The target was a DUF3039 domain-containing protein from Actinomycetes.

Target sequence: MEHELRAEYADGSSPDDIDPAVKTWHVVREGDGLTGMCGHELDPGAAVRSVDLWGTGKVPICHSCGALYLRESP

Starting nanobody, numbered sequentially along the chain: QLQLVESGGGLVQAGGSLRLSCTASGSTVYMGWFRQGPGKEREFVASIYWDGDDTYYVDSVKGRFTISRDNAKNTLYLQMNSLKSEDTAVYYCAAVASGSTKVEGHWGKGTRVTVSS

All structures and effects on binding described here were computed from models of the interface, and none was measured.

Once Y49N was introduced, the predicted interaction between binder and target persisted about unaltered. Binder Tyr49 had rested against target Ile61 and His63 and hydrogen bonded to the Ile61 backbone, whereas the shorter Asn49 only grazed that stretch. New contacts, from binder Tyr30 to target Gly66 and from the binder's Asp54 backbone to target His63, may have offset the loss. The starting design remained the parent sequence, the one on which the next candidate was built.

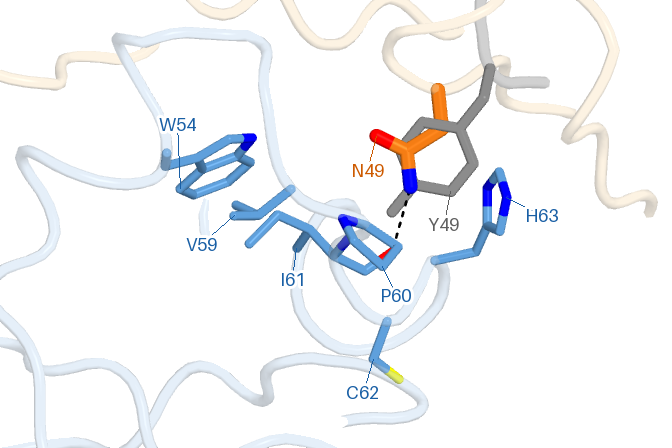
Y49N beside target Trp54 and Val59 through His63, with the old side chain in gray, the new one in orange and target residues in blue. In every panel, a dashed line is a polar contact in that particular model; only those that persist from model to model count as bonds in the text.

Carrying Y56R, the binder was predicted to interact far more weakly than the parent sequence, and the substitution was dropped. Binder Tyr56 had lain against target His63, on a helix. The arginine candidate could not be placed reliably, so its contacts were unknown, but a flexible, charged side chain was plausibly a poor replacement for a flat ring against histidine.

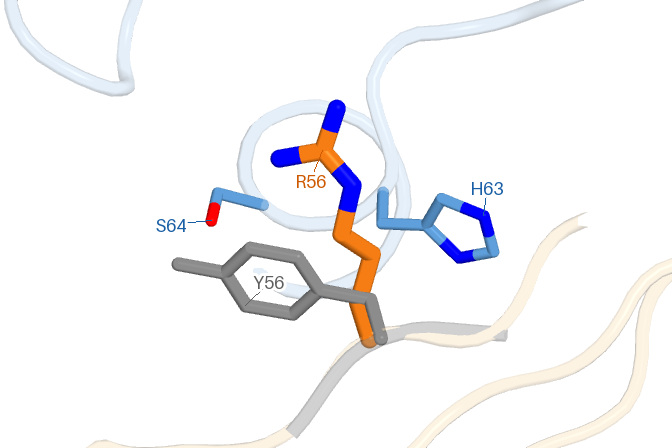
Y56R, overlaid on the earlier design's pose, with target His63 and Ser64.

Y49A with D54T, set against the parent sequence, gave far weaker predicted binding and was discarded. Binder Tyr49 and Asp54 had both touched target His63, with Asp54 also hydrogen bonding to it, and no dependable arrangement emerged without them. Since position 49 had tolerated asparagine, the loss of Asp54 was a possible cause, though the alanine or the combination could also have been responsible.

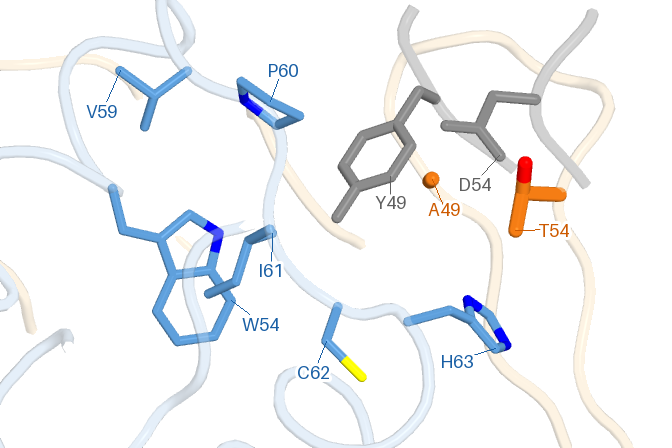
Y49A and D54T with target Trp54 and Val59 through His63.

Relative to the parent sequence, Y30F made the nanobody a better predicted binder, and it was carried forward. Removing the hydroxyl cost binder residue 30 its hydrogen bond to the backbone of target His63, but the ring kept target Trp54 and Leu70 and now packed against His63 too. Binder Tyr49 also gained a hydrogen bond to target Trp54. This patch appeared to value nonpolar packing above the lost bond.

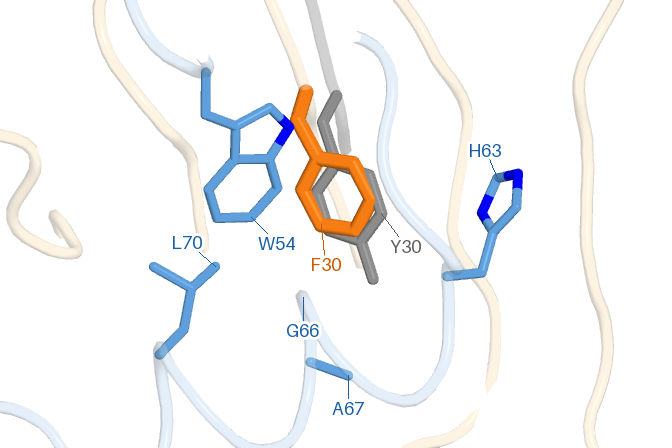
Y30F among target Trp54, His63, Gly66, Ala67 and Leu70.

Once V29I and S100T were introduced together, the modelled interaction strengthened, and both joined the parent sequence. Binder Val29 had touched target Gly55 and Gly57, and the longer Ile29 reached Trp54 as well. Binder Ser100 had only skimmed the target, whereas Thr100 formed a main-chain hydrogen bond with target Gly55, replacing one from binder Gly99. Added hydrophobic contact was a plausible benefit, but neither substitution was tested alone.

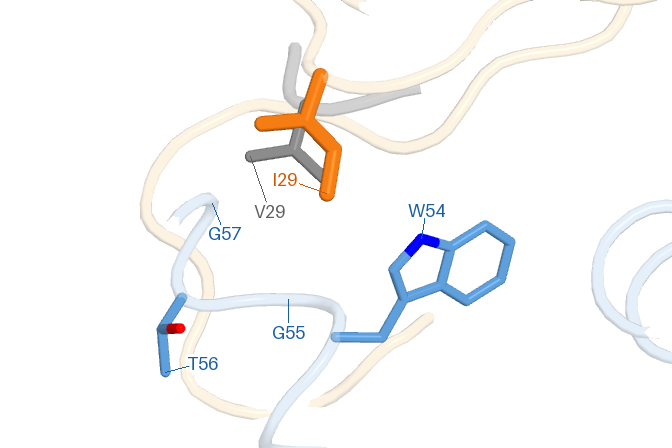
V29I with target Trp54, Gly55, Thr56 and Gly57.

Carrying T55Y, the binder formed a predicted interaction that roughly matched that of the parent sequence, which was retained. Threonine and tyrosine alike made only glancing contact with target His63, so the larger ring apparently found nothing useful to cover. A hydrogen bond from neighboring binder Tyr56 to target Ser64 disappeared without evident cost.

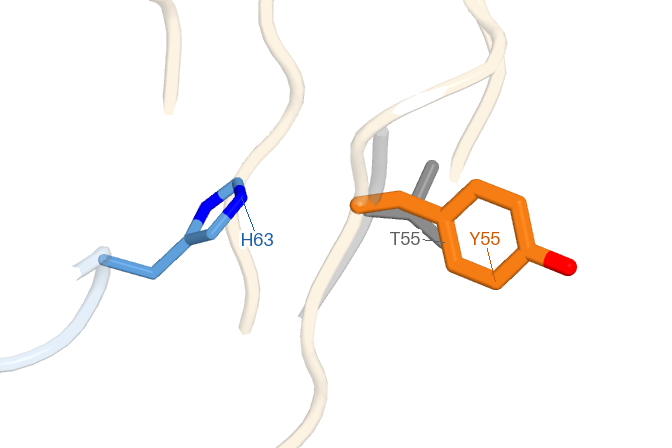
T55Y next to target His63.

F30D with S47H came out far weaker than the parent sequence in the prediction, and neither was kept. Binder Phe30 had packed against target Trp54, His63 and Leu70, while binder Ser47 had hydrogen bonded to His63. The candidate yielded no trustworthy model of the complex. Burying a charge in a largely nonpolar patch is costly, and histidine might have crowded the space that suited serine, but the two effects could not be separated.

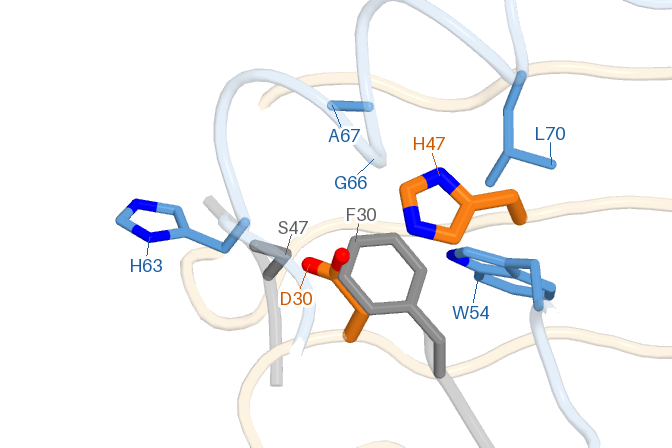
F30D and S47H with target Trp54, His63, Gly66, Ala67 and Leu70.

Relative to the parent sequence, Y56T made the nanobody a much poorer predicted binder and was set aside. Binder Tyr56 had covered target His63 and hydrogen bonded to Ser64, and with threonine the binding geometry became uncertain. Arginine had fared similarly, while the Ser64 bond had seemed dispensable in the T55Y candidate, suggesting that the aromatic ring was the important part.

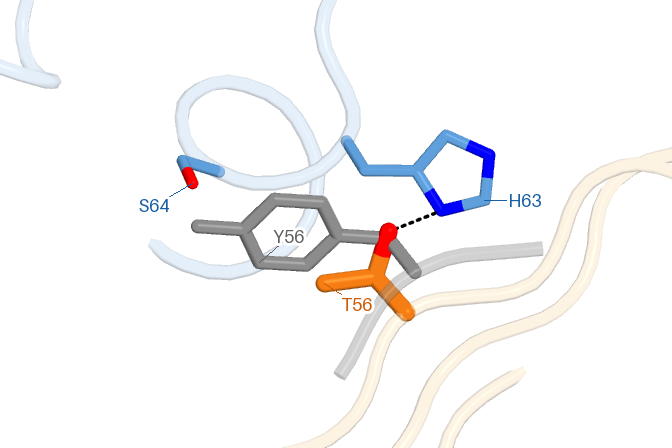
Y56T beside target His63 and Ser64.

Once I29F was introduced, the computed interaction strengthened, and this candidate became the parent sequence. Binder Ile29 had contacted target Trp54, Gly55 and Gly57. Phe29 gave up Gly55 but extended along the target loop to Lys58, Val59 and Pro60, and the side chain of binder Thr100 gained a hydrogen bond to the target's Gly55 backbone. The ring probably helped by covering loop surface beyond the reach of isoleucine.

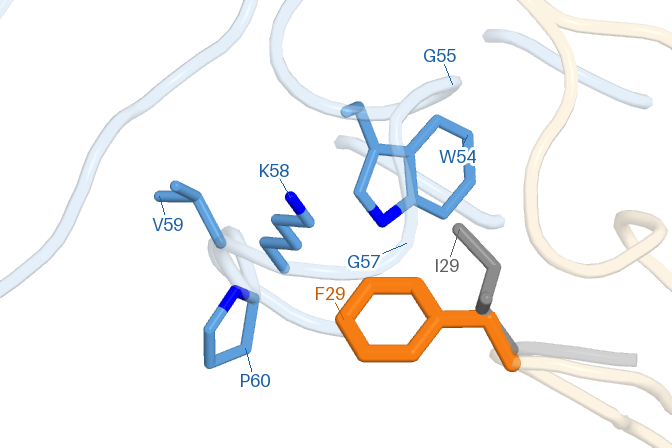
I29F with target Trp54, Gly55 and Gly57 through Pro60.

Carrying K102N, the binder was expected to hold the target more weakly than the parent sequence did, so the lysine stayed. Binder Lys102 had lain against target Asp52, which Asn102 scarcely reached. The shorter, neutral side chain likely sacrificed both packing and a favorable charge near the acidic residue.

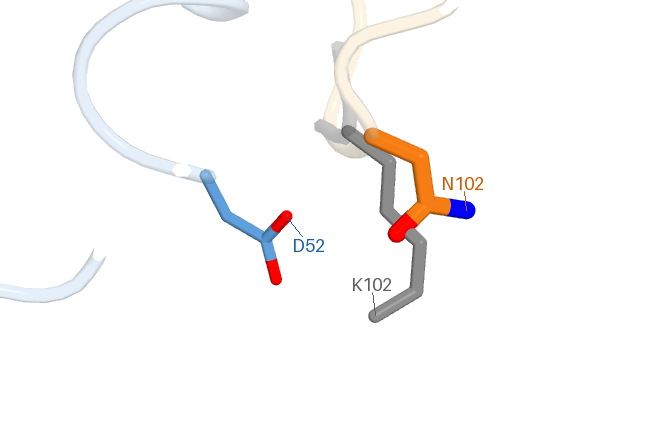
K102N next to target Asp52.

V103N, compared with the parent sequence, was far weaker in predicted binding and was not adopted. Binder Val103 had nestled among target Val51, Trp54 and Tyr69. Asn103 kept the Tyr69 packing and hydrogen bonded to the backbones of target Val51 and Gly55, while binder Thr100 lost its side-chain bond to Gly55. The new polar bonds apparently could not repay the loss of a nonpolar group in this hydrophobic cluster.

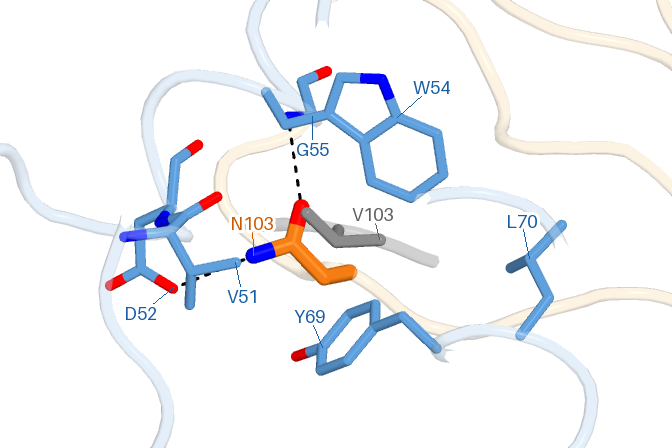
V103N among target Val51, Asp52, Trp54, Gly55, Tyr69 and Leu70.

Relative to the parent sequence, K102N and V103N together made a far poorer binder in the model, and the pair was rejected. Binder Asn102 had no consistent contact with the target. Asn103 again bonded to the backbones of target Val51 and Gly55, this time packing against Trp54 alone. Binder Phe29 also lost target Val59, and binder Thr100 lost its side-chain bond to target Gly55. As the single substitutions had suggested, asparagine seemed to suit neither site.

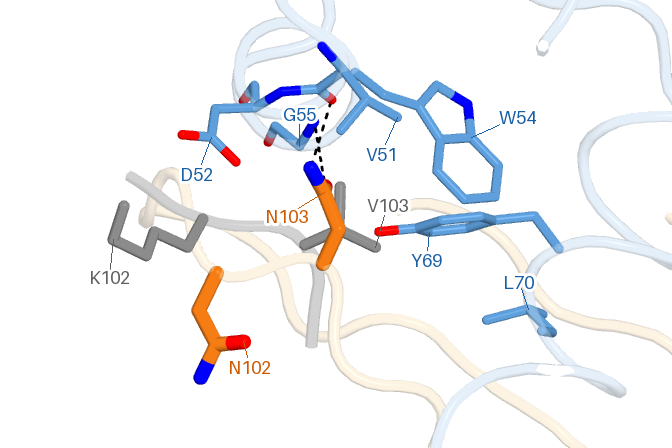
K102N and V103N with target Val51, Asp52, Trp54, Gly55, Tyr69 and Leu70.

Once F29V and V96I were introduced, the predicted interaction weakened greatly, leaving the parent sequence in place. Binder Val29 kept target Trp54 and Gly57 but no longer reached Lys58, Val59 or Pro60, while binder Ile96 touched target Trp54 and Leu70 just as valine had. Binder Tyr49 lost its hold on Trp54, although some contacts appeared elsewhere, including binder Phe34 with target Leu70. Retreat from the loop fitted the earlier benefit of Phe29, but a penalty from the bulkier Ile96 could not be excluded.

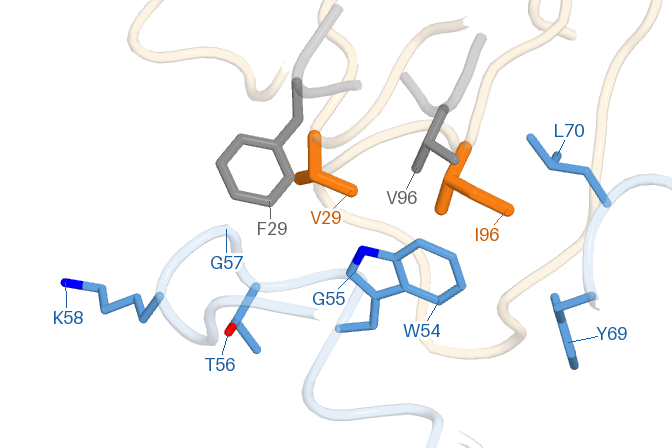
F29V and V96I with target Trp54 through Lys58, Tyr69 and Leu70.

Carrying F30W, the binder formed a stronger predicted interaction than the parent sequence, and the substitution was adopted. Binder Trp30 kept the contacts of Phe30 with target Trp54 and Leu70 and added Ala67, so the larger ring probably filled the space between these helical residues more completely. Elsewhere, binder Phe44 met target His63, and the backbones of binder Gly99 and Val103 gained hydrogen bonds to target Gly55 and Asp52, respectively.

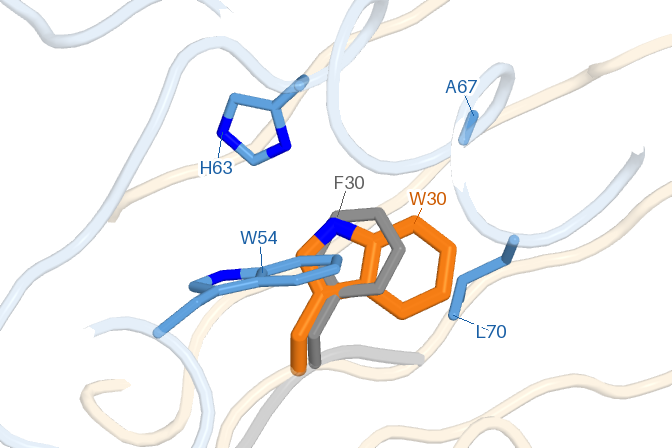
F30W among target Trp54, His63, Ala67 and Leu70.

W30V, set against this new parent sequence, gave far weaker computed binding, so tryptophan was retained. Binder Trp30 had spanned target Trp54, Ala67 and Leu70, and the valine candidate found no well-defined position on the target. Valine is nonpolar but small, which suggested that the site needed a broad ring as well as hydrophobicity.

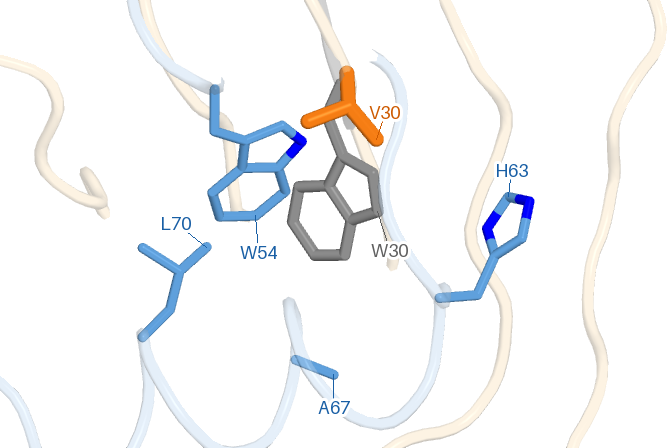
W30V, overlaid on the earlier design's pose, with target Trp54, His63, Ala67 and Leu70.

Relative to the parent sequence, F29W made the nanobody a poorer predicted binder and was not kept. Binder Trp29 hydrogen bonded to the backbone of target Trp54 and still touched Trp54, Gly57 and Pro60, but it lost Lys58 and Val59. Main-chain bonds from binder Gly99 to target Gly55 and Thr56, and from binder Thr100 to Gly55, also vanished. The indole may have been too bulky to lie along the target loop without displacing the adjacent binder loop.

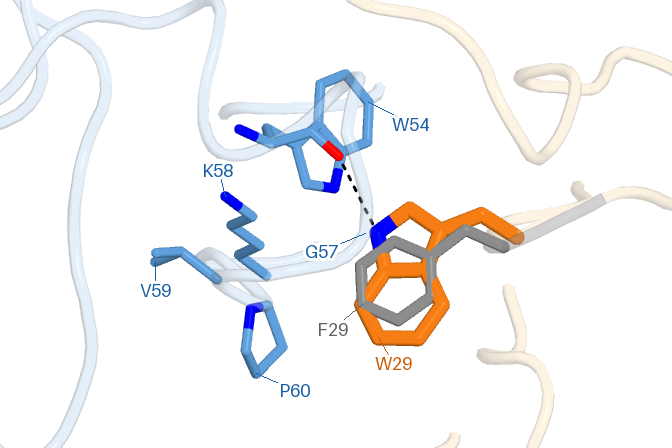
F29W with target Trp54 and Gly57 through Pro60.

The best design overall was the F30W candidate, which differed from the start by V29F, Y30W and S100T. It was predicted to bind far better than the starting nanobody, and its interface was modelled with confidence.

Final sequence: QLQLVESGGGLVQAGGSLRLSCTASGSTFWMGWFRQGPGKEREFVASIYWDGDDTYYVDSVKGRFTISRDNAKNTLYLQMNSLKSEDTAVYYCAAVASGTTKVEGHWGKGTRVTVSS

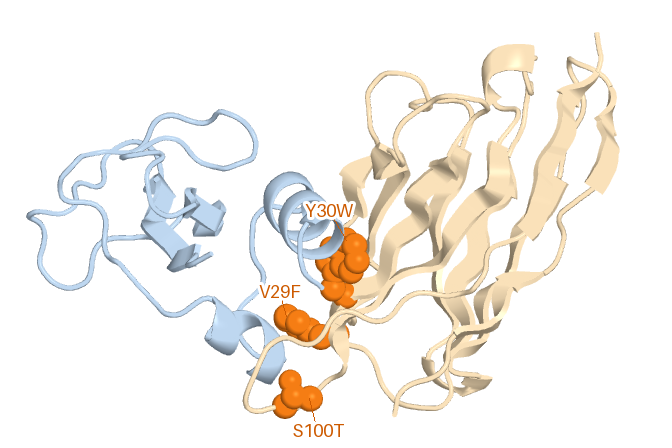
The whole final complex, with the target in pale blue, the binder in pale orange and the side chains that differ from the start as orange spheres.

Taken together, the predictions favored a binder that surrounded target Trp54 with nonpolar side chains sized to each site. Binder position 30 did best with tryptophan, which also reached target Ala67 and Leu70. Position 29 did best with phenylalanine along the target's Gly57 to Pro60 loop, ahead of both isoleucine and tryptophan. Binder Val103 suited the cluster of target Val51, Trp54 and Tyr69, and the long, positive Lys102 suited target Asp52. Binder Gly99 and Thr100 supplied hydrogen bonds around target Gly55, although the threonine's own contribution was never isolated.

Around target His63, the predictions favored keeping the aromatic binder Tyr56. Binder Ser47 and Asp54, which hydrogen bonded to that histidine, and Val96, which met target Trp54 and Leu70, were replaced only in pairs of substitutions that fared poorly, so keeping them was the cautious choice. Binder Phe34, Arg42, Phe44 and Trp107 also touched the target but were never varied, while Y49N and T55Y made little difference. The changes to avoid were a small side chain at binder position 30, loss of the ring at 56, excess bulk at 29 and asparagine at 102 or 103, even where the new residue offered a hydrogen bond in exchange for packing.